Designing a minibinder against a PF20097 family protein

The target was a PF20097 family protein from Intestinimonas.

Target sequence: MRCPCCGQEMEEGCLGTREGYGLFFVARPEELPSVFDTRKQIEAAGTVILDGPRHTRRRDSHCPAHLCRSCGKILIDCGT

Starting binder: GPIYASIEVENPENGSGSITIILIRVSKENAEKILEIIRELVRSGRRIRIIRLQSGEREISVEEFIEELERIAQ

Here is the predicted structure of the unmutated complex.
């Protein structure tokens, strides 16, 4: 999928949280961070941090998404 | 297709500038997932600007947006 702003190929992945540890975008095949991942490990994997990491007890929630790193845009199509 | 909303999240921790989340479609099945994401952003303390694009471009408050999503999730 190409970015509507700049035309570059977008990274396929998901936006969400796992065990409420924060809010991240991860590119496939990376998994959403858990409480066992340090910030250093998360950054080294190329993950975009929108919130956290921090301890929380919220449930998992995630959606398929596409990222354009150069434009800073995350596209979510959560409908059918 | 039409964009449901644009969510601008200022000053993400990973660098300068902002991240914009573009919601293309929101369904009853996915509204709770989107709600959890929005609630996490609110808890982060970051400034969030929401422009609802369905039925005309309009900036709305986070509270209004959450209420809209809750109605869809019902």
């Amino acid at each position: 999928m190409r970015c509507p702003c700049c035309g570059q190929e977008m990274e396929e992945g998901c936006l969400g949280t796992r065990e409420g540890y924060g809010l991240f975008f991860v590119a496939r095949p990376e998994e959403l961070p858990s409480v066992f991942d340090t910030r250093k490990q998360i950054e080294a994997a190329g993950t975009v941090i929108l919130d956290g990491p921090r301890h929380t007890r919220r449930r998992d929630s995630h959606c398929p998404a596409h990222l354009c790193r150069s434009c800073g845009k995350i596209l979510i199509d959560c409908g059918t | 297709g039409p964009i449901y909303a644009s969510i601008e999240v200022e000053n993400p921790e990973n660098g300068s500038g902002s991240i914009t989340i573009i919601l293309i479609r929101v369904s009853k099945e996915n509204a709770e997932k989107i709600l959890e994401i929005i609630r996490e952003l609110v808890r982060s303390g970051r400034r969030i600007r929401i422009i609802r694009l369905q039925s005309g471009e309009r900036e709305i408050s986070v509270e209004e947006f959450i209420e809209e999503l809750e109605r869809i999730a019902q």

All structures and binding effects described here were predicted by computation, and none is an experimental finding.

Step 1. The starting binder received L23A/E36R/R46H. Its L23 had rested on target I76, E36 had formed a salt bridge with target R58, and R46 had hydrogen-bonded to the backbone of target L50. The predicted outcome for binding was a large decline, and the binder could not be placed reliably. Arginine facing target R58 may have been repelled, although any of the changes could have contributed.

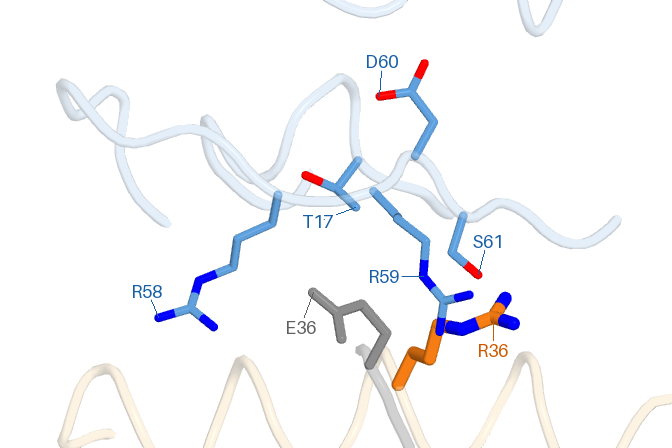
E36R near target R58, R59 and S61, with the old side chain gray, the new one orange and target residues blue. Each close-up shows one of several predicted models, with close polar atoms joined by dashes; only those that persist from model to model count as bonds in the text.

Step 2. Next came I3E/K33N. Binder I3 had no lasting target contact, while K33, in the first helix, lay against target C63. As a result of these changes, predicted affinity was gained, and both were kept. N33 hydrogen-bonded to target S61 and the backbone of target H62, and binder E13 and N14 gained bonds to the target backbone at I49 and T47. The short amide probably suited this strand's polar groups, though its effect was not separated from I3E.

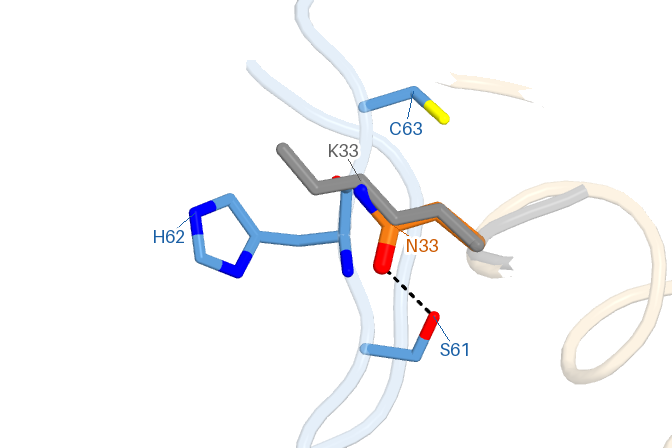
K33N beside target S61, H62 and C63.

Step 3. N33Y/E36Y replaced that asparagine and a helix glutamate that touched target S61. With these changes, the binder was predicted to hold the target far less firmly than the best design so far. No dependable arrangement emerged. Two bulky rings one helical turn apart may have crowded the surface around target S61.

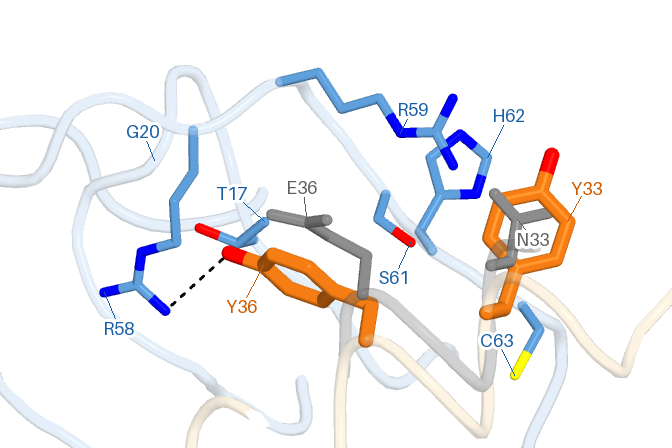
N33Y/E36Y near target R58, R59, S61 and H62.

Step 4. I24W/I37L/E40M altered the binder's second strand and first helix. I24 had contacted target I76 and D77, I37 had touched target L15 and L23, and E40 had sat near the like charge of target D51. Modelled binding was much looser. W24 lay on target L75 and D77, L37 added target G16, and M40 reached target T17 and G22, but the backbone bonds gained in step 2 disappeared. Accommodating the new shapes may have displaced the binder's loop.

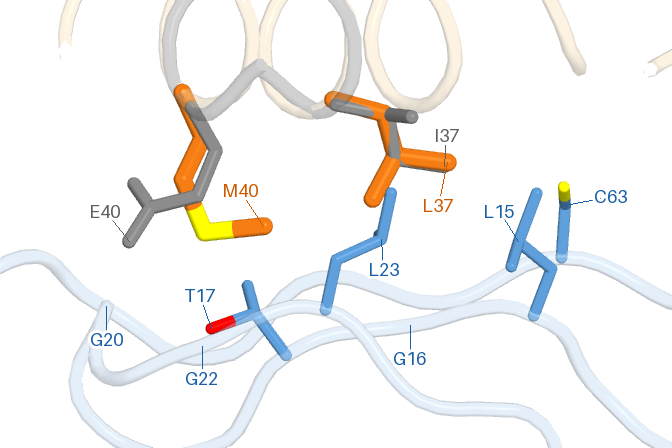
E40M and I37L among target L15, G16, T17, G22 and L23.

Step 5. The binder received E13K/N33K/I37L. E13 had paired with target R39 and bonded to target I49, N33 had bonded to target S61 and H62, and I37 had met target L15 and L23. The computed outcome was a steep decline, with no trustworthy complex to inspect. Plausible causes were a positive charge facing target R39 and the removal of the asparagine's hydrogen bonds.

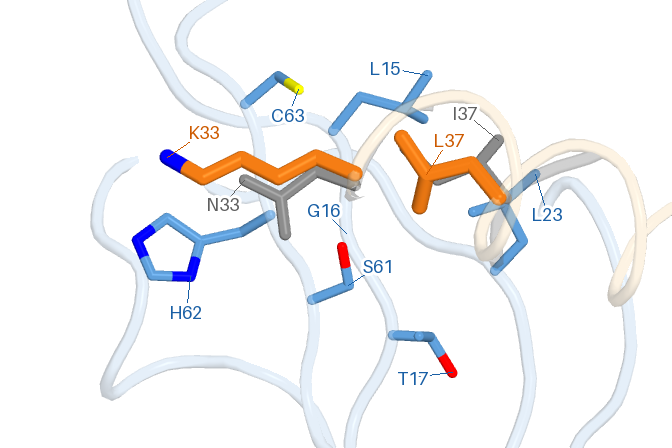
I37L and N33K near target L15, L23, S61 and H62.

Step 6. I19M/R39Y/L41V followed. Binder I19 had nestled against target L50, G72 and I74, and L41 against target L23, while binder R39 had no regular partner. Much predicted affinity was lost, and the binder's position became uncertain. Flexible methionine and shorter valine may have fitted these hydrophobic surfaces poorly, but no contacts were available to confirm it.

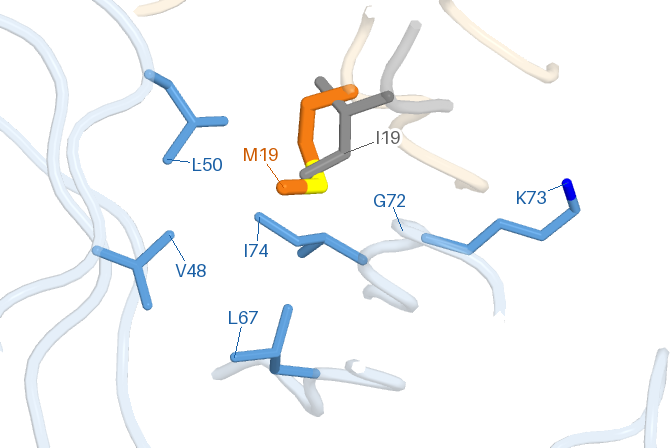
I19M among target V48, L50, G72 and I74.

Step 7. In I21T/N30I/R46L, the outgoing I21 had touched target L15 and I76, N30 target C78, and R46 the backbone of target L50. The modelled binder held the target much less firmly. It shifted position, with T21 meeting target K73 and bonding to the backbone of target I74, I30 staying on target C78, and L46 lying on target D51. Lost loop contacts at target T47 and I49 may have mattered, but no single change could be blamed.

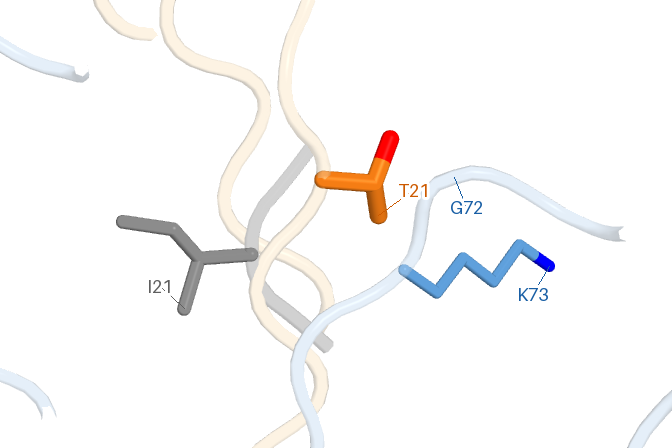
I21T near target G72 and K73, with the old binder overlaid on the new pose.

Step 8. E13D/L23V/L41M changed the binder's partners for target R39, I76 and L23, respectively. Binding was predicted to be looser than in the best design so far. D13 bonded to the backbone of target G52 but lost the salt bridge and sat near the negative target D51. V23 only grazed target I76, while M41 preserved its contact. Shortening two side chains probably cost useful reach.

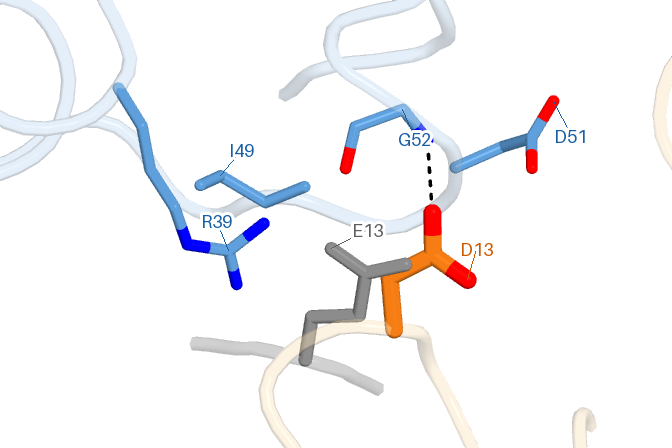
E13D with target R39, I49, D51 and G52.

Step 9. The changes were N14V/I24A/I37V. Binder N14 had engaged target T47 and I49, I24 target I76 and D77, and I37 target L15 and L23. The predicted outcome was a decline. V14 lost steady contact, and A24 kept its backbone bond to target I76 but no longer packed against it. V37 retained its partners, so the missing amide and the trimmed strand side chain seemed the likelier costs.

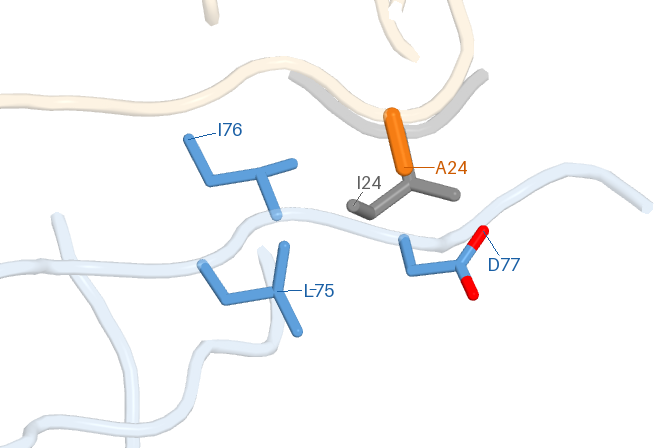
I24A beside target L75, I76 and D77.

Step 10. R25F/I37L replaced a strand arginine salt-bridged to target D77 and the helix isoleucine on target L15 and L23. As a result, computed affinity fell sharply, and no convincing bound structure remained. Phenylalanine cannot offer an aspartate the polar partnership that arginine can, which may have contributed, though I37L could also have been costly.

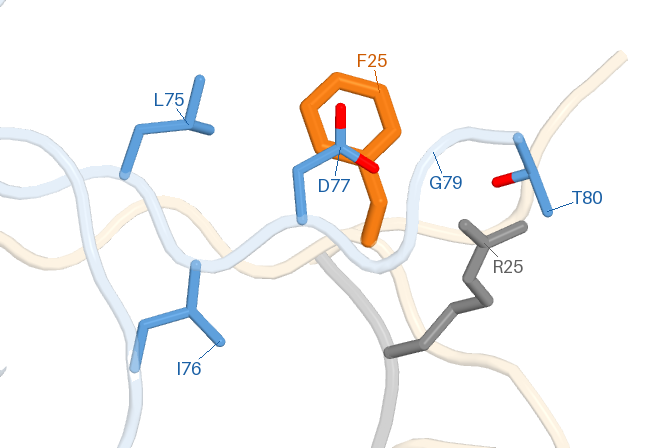
R25F near target D77, G79 and T80.

Step 11. L23K/N30D/E40D came next. Binder L23 had lain on target I76, N30 on target C78, and E40 near target D51. With these changes, the binder was expected to hold the target far less firmly, and its placement was unresolved. Lysine may have been unwelcome against a hydrophobic strand, while aspartate at 40 retained a negative charge that could repel target D51.

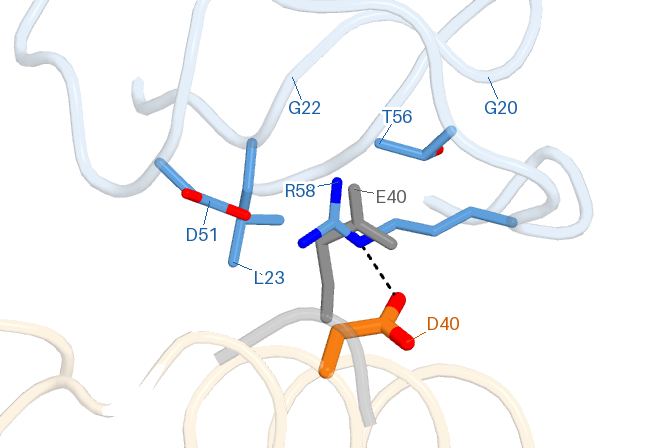
E40D near target L23, D51, T56 and R58.

Step 12. S16P/R43D/E57P changed two loop residues without steady target contacts, along with helix R43, which had pressed against the likewise positive target R58. Predicted binding was tighter, and all three changes were carried forward. D43 formed a salt bridge with target R58, P16 only brushed target G72, and P57 found no partner. Turning repulsion into attraction was the likeliest reason, although the prolines may also have stiffened their loops.

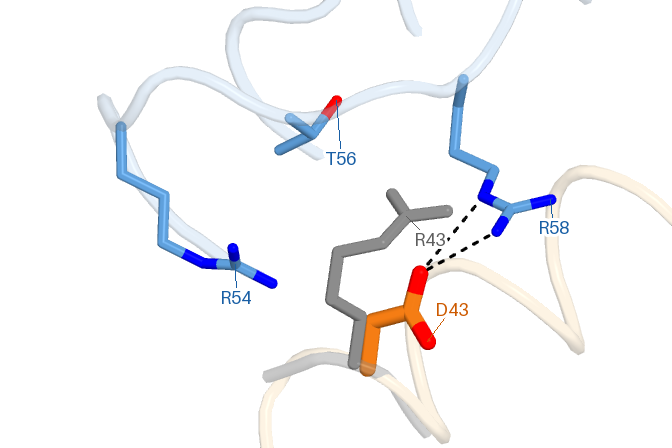
R43D with target R54, T56 and R58.

Step 13. This binder received I22M/R46F. I22 had made backbone bonds with target I74 and I76 while touching target L75, and R46 had bonded to the backbone of target L50. The modelled outcome was a large decline. M22 kept the same contacts, whereas F46 traded its hydrogen bond for packing on target D51, and binder E13 let go of target I49. Disturbance along that target strand was a possible cause.

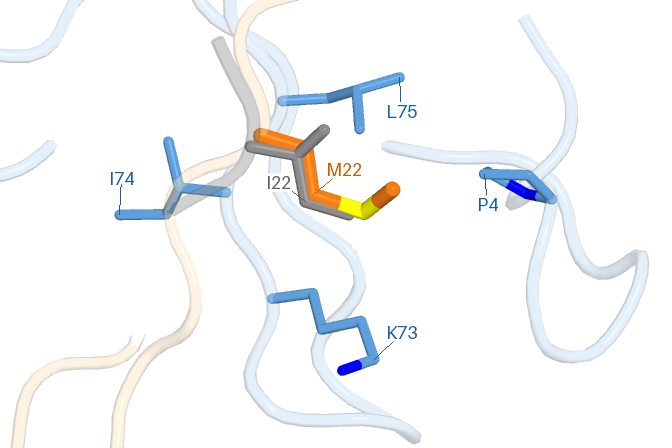
I22M beside target K73, I74 and L75.

Step 14. In L23V/E36M/R39Q, binder L23 had touched target I76, E36 had formed salt bridges with target R58 and R59, and binder R39 had leaned on target R58. Predicted affinity was lost. V23 again scarcely reached target I76, while M36 and Q39 lay against target R59 without a complementary charge. Thinner packing and the missing glutamate probably outweighed any relief of arginine repulsion.

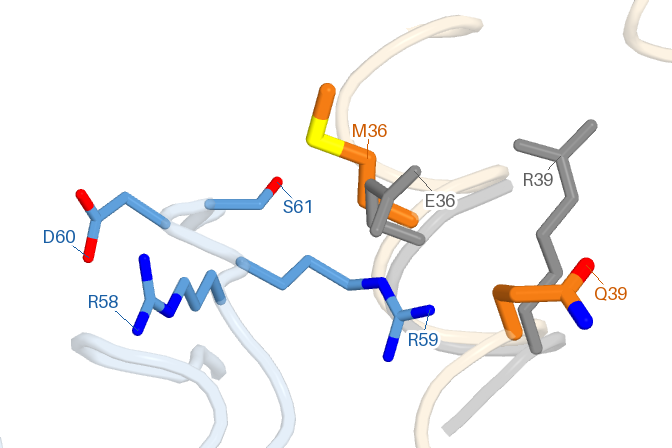
E36M/R39Q near target R58, R59 and S61.

Step 15. E13S/I22K/N33Q altered the binder's loop contact with target R39 and I49, its strand contact with target I74 through I76, and its helix bonds to target S61 and H62. The binder was predicted to hold on far less firmly. K22 preserved the strand contacts, but S13 disengaged, and Q33 kept only a backbone bond to target S61. The polar losses at 13 and 33 offered the readiest explanation.

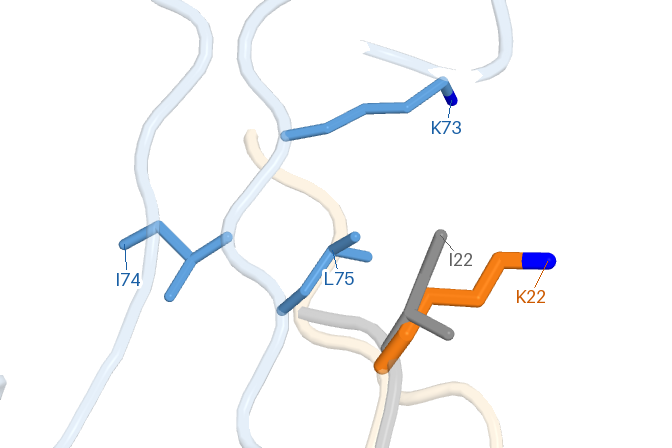
I22K beside target K73, I74 and L75.

Step 16. R25K/N33F replaced the arginine paired with target D77 and the asparagine bonded to target S61 and H62. Computed binding was much looser. K25 lost the salt bridge despite keeping its charge, and F33 lay across target G16, S61, H62 and C63 without hydrogen bonds. Binder E36 and D43 also lost their bridges to target R58. Broader packing apparently could not replace these polar interactions.

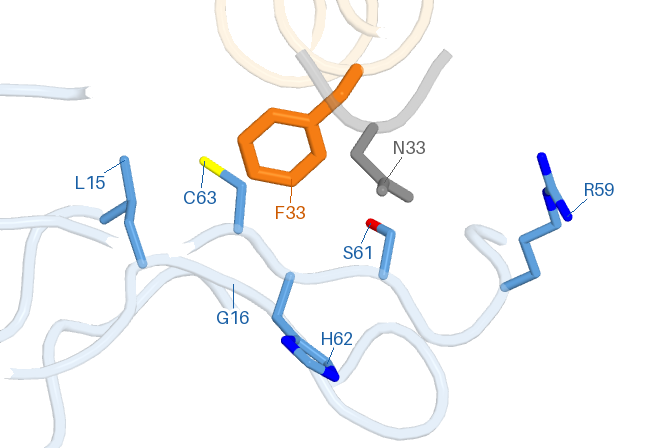
N33F among target G16, S61, H62 and C63.

Step 17. The changes were R25Q/E36M/E40R. Binder R25 had paired with target D77, E36 with target R58 and R59, and E40 with target R54, close to target D51. The predicted outcome was a decline. R40 gained hydrogen bonds and a salt bridge to target D51 but faced the positive target R54, while Q25 and M36 merely packed. More charge complementarity was probably surrendered than recovered.

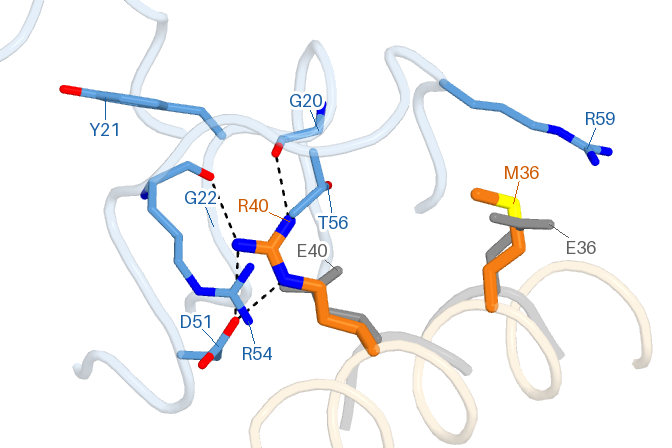
E40R and E36M with target D51, R54, T56 and R59.

Step 18. In I21T/N33E/E40Q, binder I21 had touched target I76, N33 had bonded to target S61 and H62, and E40 had sat by target D51 and R54. Predicted affinity was gained, and the changes were kept. E33 formed a salt bridge with target R59 while still bonding to the backbone of target H62. Q40 hydrogen-bonded to target D51 and the backbone of target G22. The strand pairing slid, with T21 bonding to target G72 and I74, and the loop's backbone bonds to target T47 and I49 disappeared. Since I21T had also appeared in step 7, the better-matched helix chemistry may have made the difference.

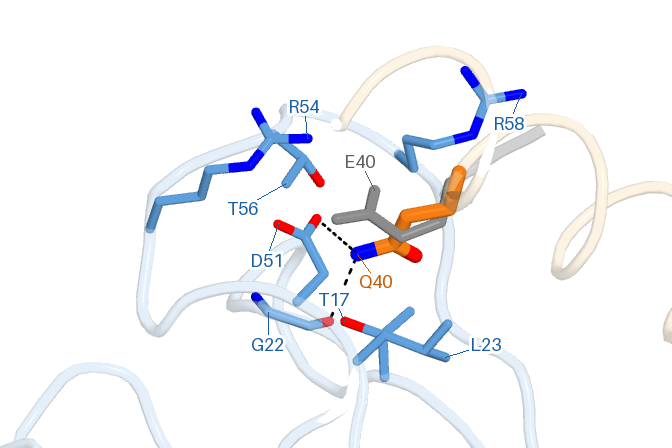
E40Q among target G22, L23, D51, R54 and R58.

The design from step 18 was the best overall. It carried I3E/S16P/I21T/K33E/E40Q/R43D/E57P relative to the start, was predicted to bind far better, and had a confidently modelled interface.

Final binder: GPEYASIEVENPENGPGSITTILIRVSKENAEEILEIIRQLVDSGRRIRIIRLQSGPREISVEEFIEELERIAQ

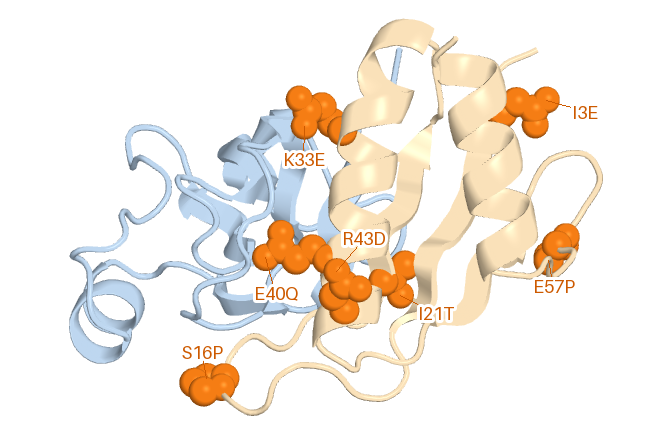
The final complex, with the target pale blue, the binder pale orange and side chains that differ from the start as orange spheres.

Because changes always came in groups, the lessons for single positions remained inferences. The predictions favored a binder whose residues 20 to 25 paired, backbone to backbone, with target G72, I74 and I76. Hydrophobic side chains surrounded this pairing: isoleucine at binder positions 19, 22 and 24, leucine at 23, and helix I37 and L41 over the patch formed by target L15 and L23. Designs that shortened or reshaped these side chains all fared worse, even when the changes looked conservative.

On the helix, the predictions favored acidic residues at 33, 36 and 43, facing target R58 and R59. Position 33 did best with asparagine or glutamate, both of which bonded to the backbone of target H62, and neutral glutamine suited the mixed charges around position 40. Elsewhere, they favored keeping binder E13 against target R39 and binder R25 beside target D77. They argued against aromatic residues at 33, loss of the acid at 36, and a shortened or positive side chain at 13. Every replacement of binder R46 also came with a large predicted loss, although that residue was not among the final contacts.